A binder for this site on a bacterial SCP orthologue domain-containing protein from Actinomycetota had to cover nonpolar side chains on helices and loops while accommodating nearby arginines and loop backbone, polar groups that are costly to bury without a partner. The binder was a nanobody, numbered sequentially along its chain. All structures and binding effects were computed, and none was measured.

Target sequence: MAARRSIDPAKTRAAVSSLAEWLRDPGRRPEPGRSELGDAVRLTARTLAAVAPGSSVEVRVPPFVAVQCISGPEHRRGNPPNVVETDARTWLLLATGLQTVTDAAATGALQLSGSRAGEIGQWLPLVAIDGG

Starting nanobody: QVQLVESGGGSVQPGESLRLSCQASGRTIDTFVLAWYRQAPGKQRELVARILFYGVAHYGDSAWGRFTISRDNTRNTVYLQMTSLNVEDTAVYYCNGLDTGTEEGEPPEEYWGRGTQVTVSS

Predicted starting complex, target first:
């Protein structure tokens, strides 16, 4: 059986680009279907895990995906986990650079737990849309 | 067997510009995260710039506003355009590639070039 690649950049860009108008203006565009939204979320989250490999931070975007990312020193027993949790649209705004980690956390749409969770901002955006 | 080979280093005066190139061979770079690091004598290696496979770039503090990373996947090459060079930019500059296009279940593979010397002296 042929092995499947860990990431597919062309597919990822296409999935994100298909949602660009909704991401910028959700009031003027219908919500994307669950399958279309889930594909974009999973593809972008897996991109983060591939470009910043490691197990120091967990990013959760329920119900679609959870990934481990970001390298770090060997974990010691008793250290709290570093977790990022957010909804699908907020995740895609972060992944495309339309919103920052700081702004999303300030509104409560992005929940950060642990001292290293905010480090995901060093890797964002992952994919630019429109000119960028 | 992936190889990364840097070129474009040399000696320049403060205020001048240089462009570094890094040619990859053995694999196409379409799924590589590419970066430039540098190491000055007596210092730790530090990130200068990183570029993701979609062209999104991130810069280290020392490079902000002066350096530009770019990639040309058709030439299998990554570049670092350096402007307004000063003596503190003197270092060996290393090309780094993280191949994220490995098979599912396999870790990404990291490669380093041998480095190219940049010397800025008055």

In the starting model, the binder's CDR2 lay against target Pro9, Val51 and the Trp123–Val127 stretch, while CDR3 ran along target Ala3–Ile7 and reached Pro53. Each design was made from the current lead, initially this nanobody, and compared with it.

For the first design, F53S/L98V/G101D/E103R, predicted affinity fell sharply. Binder Phe53 in CDR2 had covered target Ile7, Pro9, Thr47 and Val51. In CDR3, Leu98 had met target Pro53, Glu103 had met Ala3, and Gly101 had grazed Arg5. No reliable complex emerged, so lost nonpolar bulk was only one possible cause.

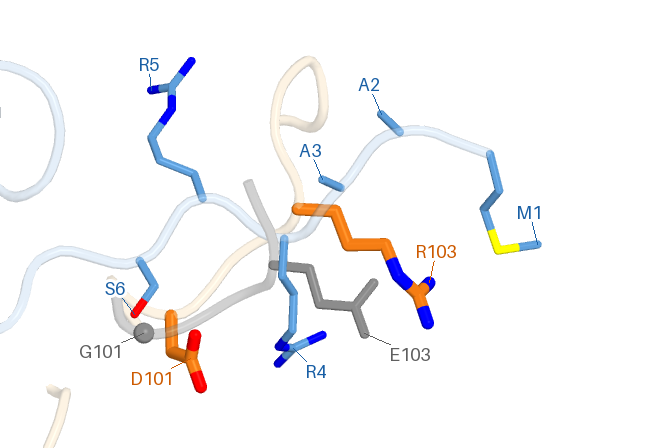
E103R and G101D near target Ala3, Arg4 and Arg5, with old side chains gray, new ones orange and target residues blue. Dashes in these pictures mark polar contacts in a single prediction; the text follows the consensus of the predictions, so the two can differ.

L52F and E104Y disfavored predicted binding. Binder Leu52 had rested on target Leu126, and Glu104 had held target Arg4 through backbone hydrogen bonding and a salt bridge. Tyrosine could not supply that charge, although the variant's placement was too uncertain to separate the replacements.

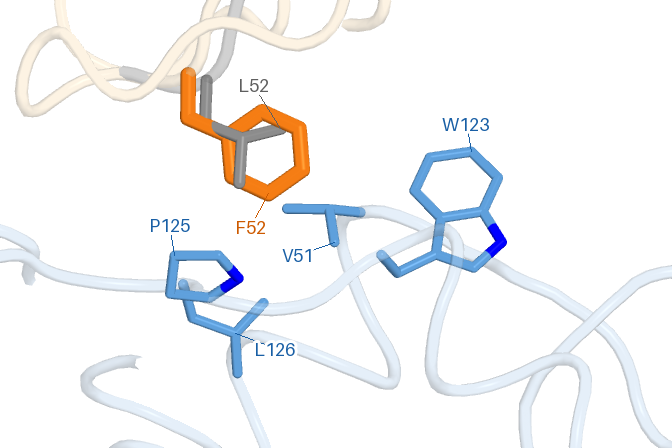
L52F beside target Val51, Trp123, Pro125 and Leu126.

With F53Q, Y54W, V56D and G101Q, computed affinity dropped steeply. Binder Tyr54 had lain against target Pro9, Thr12, Arg13 and Val127, and Val56 against Pro125 and Val127. No dependable binding mode was found, perhaps because glutamine and aspartate put polar groups where binder Phe53 and Val56 had covered nonpolar surface.

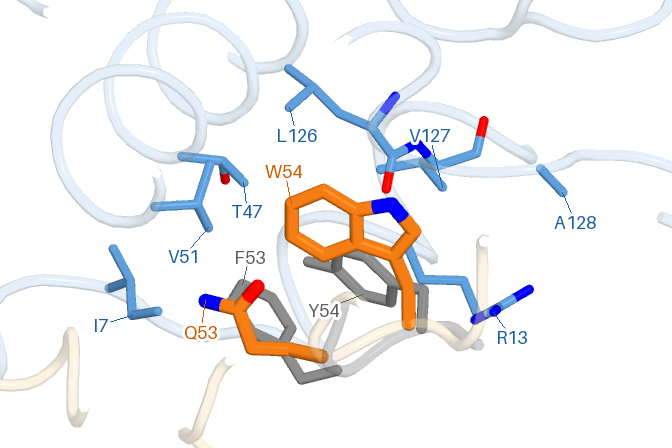
Y54W and F53Q overlaid on the earlier pose, near target Ile7, Arg13, Val51 and Val127.

For the T102I/P108W variant, predicted affinity was far lower. Binder Thr102 had paired its backbone with target Ser6, and Pro108 had sat against target Pro53. The complex could not be modelled convincingly; exchanging a compact, rigid proline for tryptophan may have disturbed CDR3.

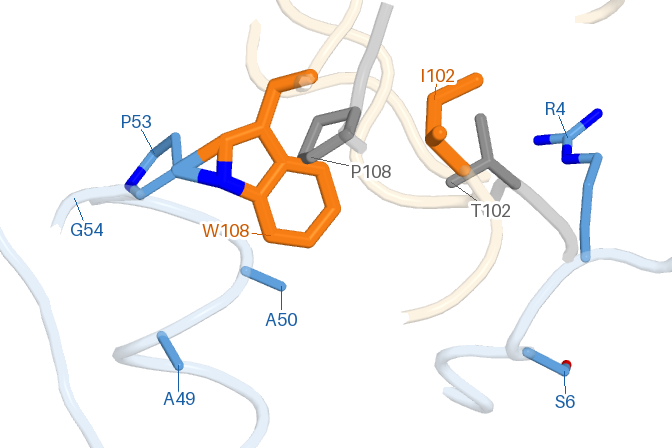
P108W and T102I with target Ser6, Ala50 and Pro53.

Y54S and T100R together had an essentially neutral influence on predicted binding. Binder Ser54 kept only target Pro9 from tyrosine's contacts. In CDR3, Arg100 still met target Ala50 but lost threonine's Ile7 contact and backbone bond to Ser6, and neighboring backbone pairing also lapsed. Binder Phe53 gained target Ala50, which hardly explained why so much loss was tolerated. The lead was unchanged.

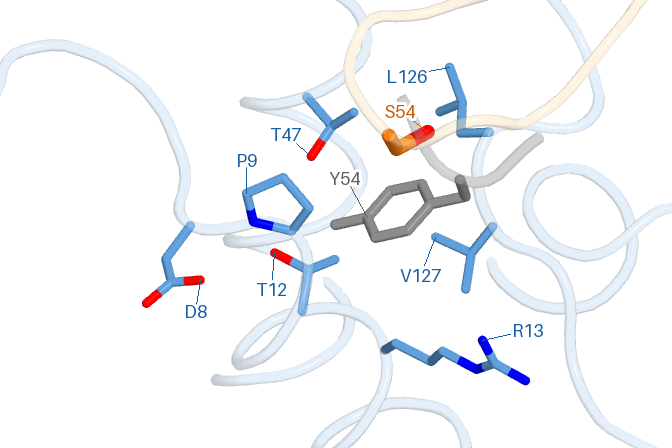
Y54S facing target Pro9, Thr12, Arg13 and Val127.

With F32W and T102V, predicted affinity rose, and this design became the current lead. Neither ring at binder position 32 in CDR1 touched the target steadily. Binder Val102 merely brushed target Arg5, and CDR3 lost backbone bonds to target Ser6 and Arg4. The contacts did not account for the gain; tryptophan may have acted on the nanobody's own loops.

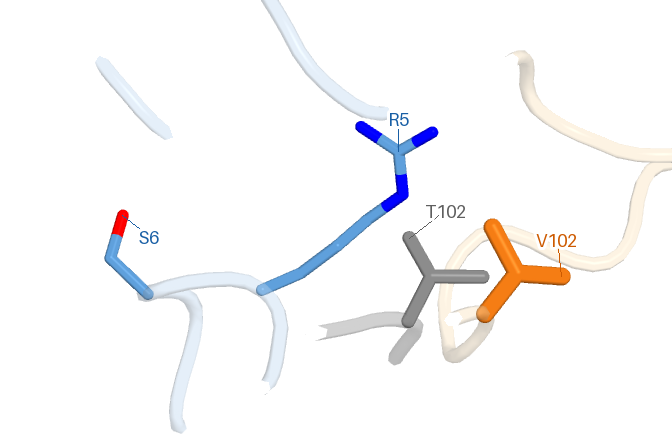
T102V next to target Arg5 and Ser6.

For the T31L/Y54H variant, computed affinity increased, and both replacements were carried forward. Binder Thr31 in CDR1 had no persistent contact in the lead, whereas leucine reached target Pro9. Binder His54 also met Pro9 but gave up tyrosine's contacts with target Thr12, Thr47 and Val127. Added nonpolar cover on Pro9 and a new backbone bond from binder Gly101 to target Arg5 may have outweighed this.

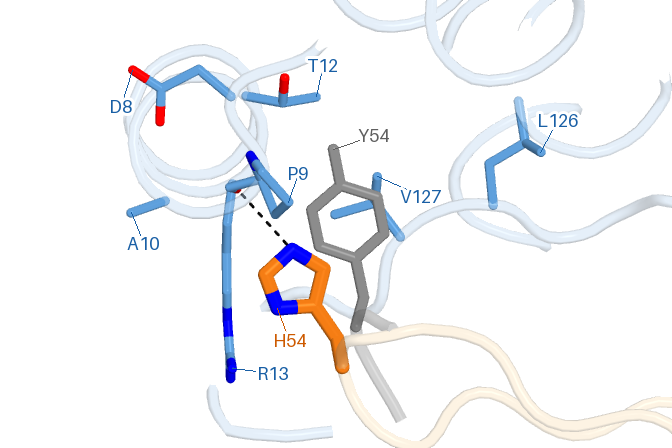
Y54H near target Pro9, Thr12 and Arg13.

R50V and E104L strongly disfavored predicted binding. Binder Arg50 in CDR2 had lain on target Trp123 and hydrogen-bonded to the Gln122 backbone, while binder Glu104 had paired with target Arg4. Aliphatic side chains could provide neither that hydrogen bond nor the salt bridge, and no credible complex was obtained.

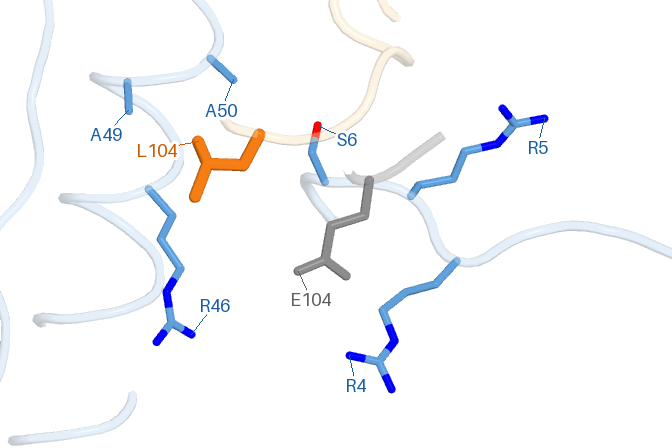
E104L overlaid on the earlier pose, near target Arg4, Arg5 and Arg46.

With F53W, H54Y, T100V and V102T, modelled affinity rose, making this the current lead. Binder Trp53 covered target Ile7, Pro9 and Val51, as phenylalanine had, and the restored Tyr54 extended from Pro9 to Ala10 and Arg13. Binder Val100 added target Ile7 to its Ala50 contact, and both it and the restored Thr102 made backbone bonds to target Ser6. Fuller packing and backbone pairing plausibly contributed, but no replacement was isolated.

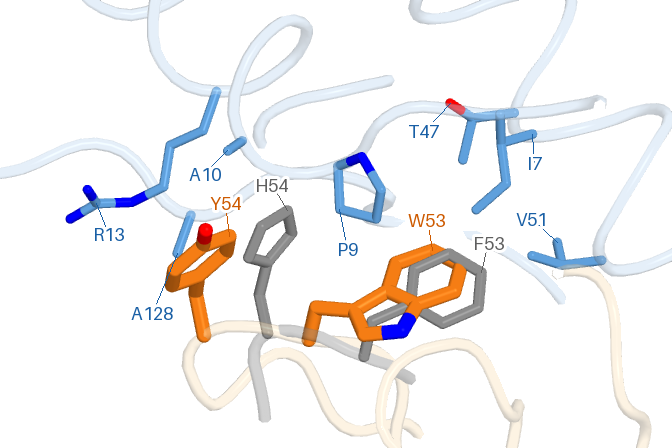
F53W and H54Y against target Ile7, Pro9, Ala10, Arg13 and Val51.

For the L52I/L98N variant, predicted affinity fell. Binder Ile52 preserved leucine's contacts with target Val51 and Leu126, but Asn98 no longer held target Val51 and Pro53. An amide's poor match to that nonpolar patch was the likelier cause, though binder Tyr54 also changed partners.

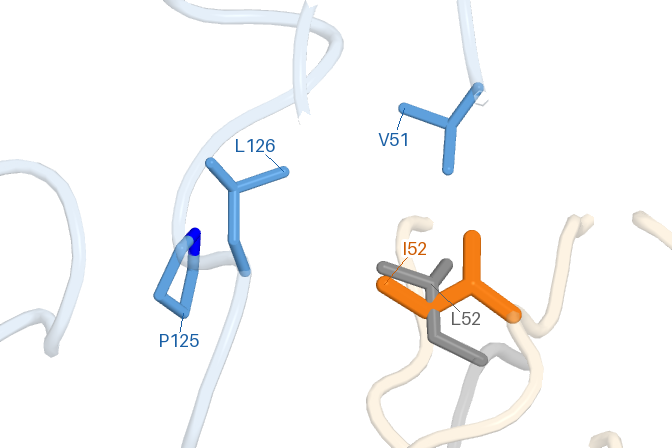
L52I beside target Val51, Pro125 and Leu126.

Y54I and P108I markedly disfavored computed binding. They removed the binder's aromatic ring from target Pro9, Ala10 and Arg13, and its proline from target Pro53. Retaining nonpolar character was apparently insufficient, but without a trustworthy model the cause remained open.

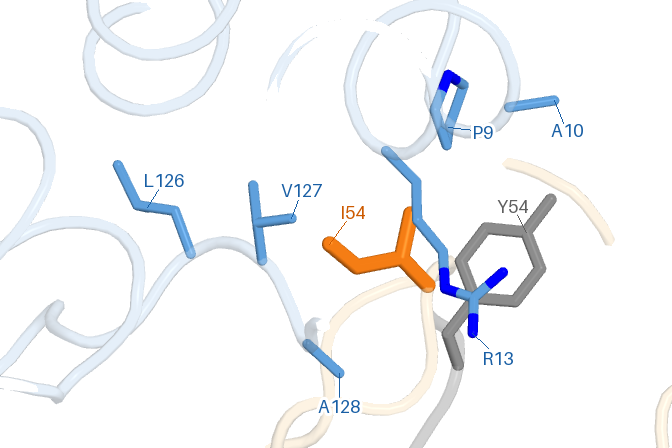
Y54I overlaid on the earlier pose, near target Pro9, Ala10 and Arg13.

With Y54M, G101L, T102P and P108V, predicted affinity declined greatly. The binder shifted, although Met54 still reached target Pro9 and Arg13. Binder Leu101 bonded to target Arg4 instead of Arg5, Val108 scarcely reached target Pro53, and Pro102, lacking an amide hydrogen, did not pair with target Ser6. Binder Val100 also released target Ser6 and Ile7, suggesting that CDR3 had slipped out of register.

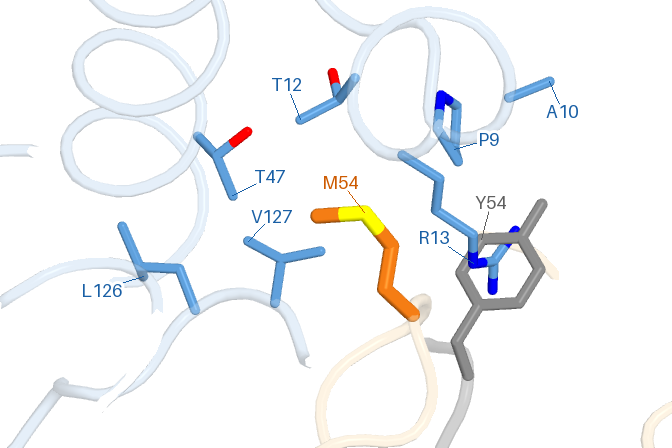
Y54M among target Pro9, Thr12, Arg13 and Val127.

For the H58F/E103R variant, computed affinity fell substantially. Binder His58 in CDR2 had hydrogen-bonded to the backbone of target Gln122 and Pro125 and rested on Trp123 and Leu124. Phenylalanine, which has no ring nitrogens, touched only Gln122. Binder Arg103 kept the target Ala3 contact, so the lost bonds were the more visible explanation, although added positive charge near the target's arginines could also have mattered.

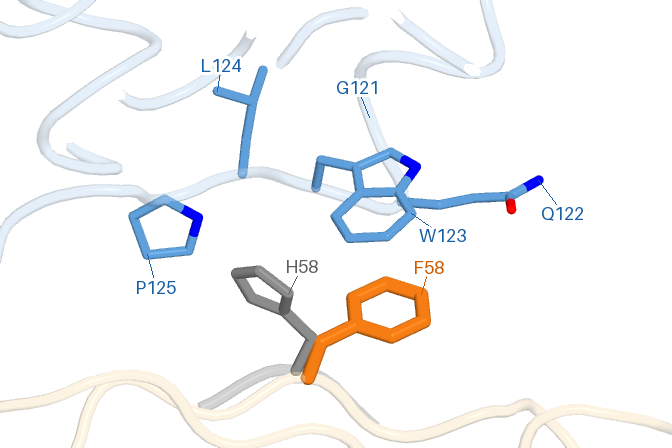
H58F alongside target Gln122, Trp123, Leu124 and Pro125.

Y54V and P108S heavily disfavored predicted binding. Binder Val54 left target Pro9, Ala10 and Arg13 and only skimmed Leu126 and Ala128, while Ser108 left target Pro53. Binder Val56 also lost target Leu126 and Val127, consistent with packing loosening in both loops.

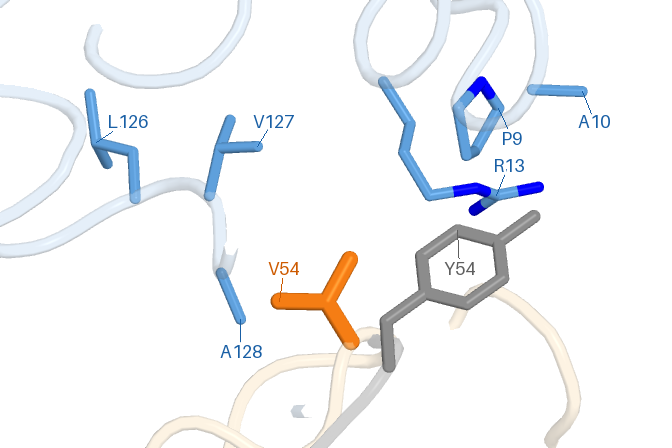
Y54V with target Pro9, Arg13, Leu126 and Ala128.

With W53V and Y54E, modelled affinity decreased. Binder Glu54 formed a salt bridge with target Arg13, but Val53 retained only target Pro9, giving up Ile7 and Val51. The ion pair apparently did not compensate for the lost aromatic packing.

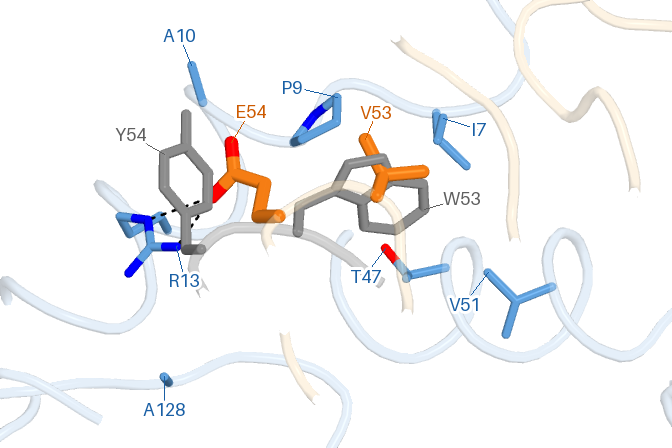
Y54E and W53V near target Ile7, Pro9, Arg13 and Val51.

For the L31W/Y54I variant, predicted affinity was much weaker. Binder Leu31 had fitted against target Arg5 and Pro9, and Tyr54 had also bordered Pro9. Reshaping both may have spoiled the fit around that proline, but the variant could not be placed reliably.

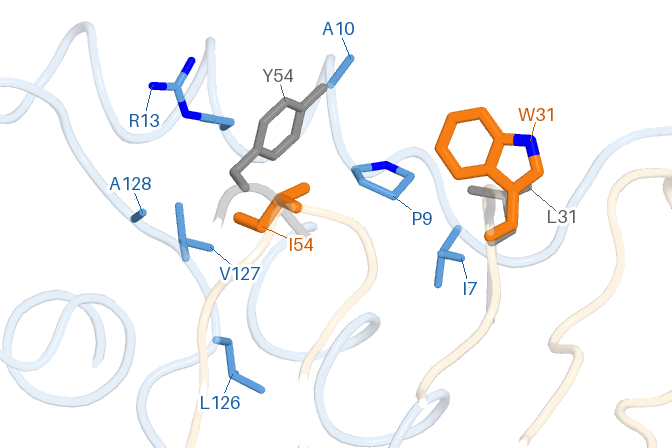
Y54I and L31W overlaid on the earlier pose, near target Ile7, Pro9 and Arg13.

R50L and Y54E severely disfavored computed binding. Binder Leu50 still met target Trp123 but could not replace arginine's bond to the Gln122 backbone. Binder Glu54 paired with target Arg13 and the Ala128 backbone while leaving Pro9. Binder Val56 lost target Leu126 and Val127, and Glu104 lost its salt bridge to target Arg4, suggesting widespread weakening.

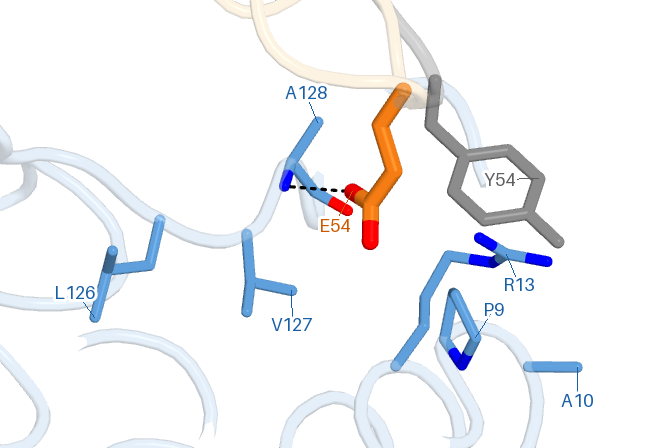
Y54E near target Pro9, Arg13 and Ala128.

With T102L and E103D, predicted affinity fell. Binder Leu102 gained target Ile7, but both it and Val100 lost their backbone bonds to target Ser6, and the shorter Asp103 left target Ala3. Earlier designs had tolerated losing such contacts, so they were at most a partial explanation.

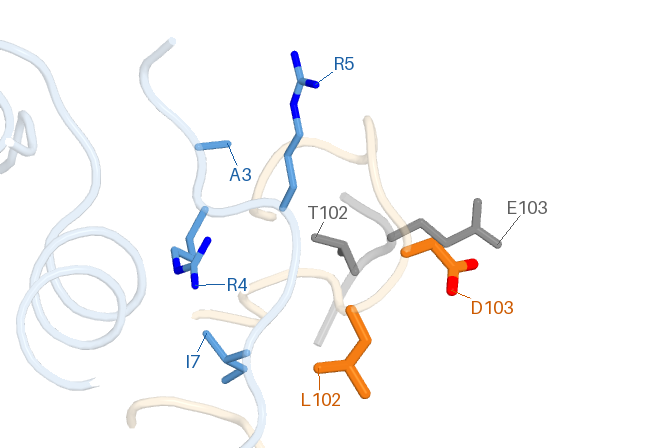
T102L and E103D beside target Ala3, Arg4, Arg5 and Ile7.

The best design overall was the ninth, which differed from the start by T31L, F32W, F53W and T100V. It had a confidently modelled interface and was predicted to bind far better than the starting nanobody.

Final sequence: QVQLVESGGGSVQPGESLRLSCQASGRTIDLWVLAWYRQAPGKQRELVARILWYGVAHYGDSAWGRFTISRDNTRNTVYLQMTSLNVEDTAVYYCNGLDVGTEEGEPPEEYWGRGTQVTVSS

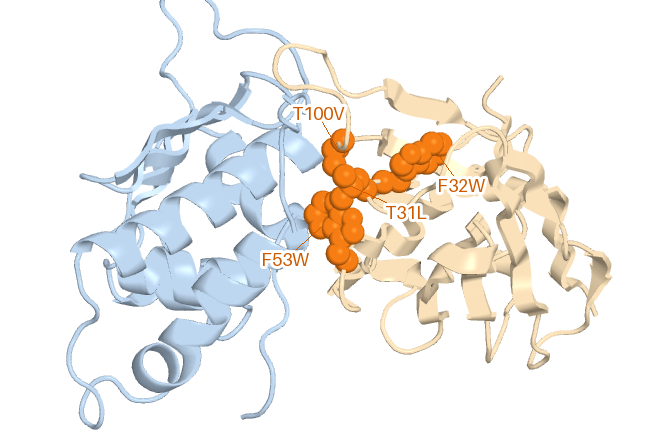
The whole final complex, with the target pale blue, the binder pale orange and side chains differing from the start as orange spheres.

Because replacements came in groups, individual preferences remained inferences. The predictions favored nonpolar cover over target Ile7, Pro9, Ala50, Val51, Pro53 and Leu126, supplied by an aromatic ring at binder position 53, leucines at 31, 52 and 98, valines at 56 and 100, and proline at 108. Binder Trp32 accompanied a gain without steady target contact. Position 54 carried tyrosine in the best design, although histidine and serine were tolerated in combination.

Around this core, the predictions favored hydrogen-bonding side chains at binder Arg50 and His58 for the backbone of the target's Gln122–Pro125 stretch, glutamate at 104 for target Arg4, and Val100–Gly101–Thr102 lying along target Arg5 and Ser6. They argued against designs that shrank the ring at binder position 53, put polar groups at 56 or 98, replaced Pro108, placed aliphatic side chains or glutamate at 54, changed Glu103, or stripped the polar groups from 50, 58 or 104.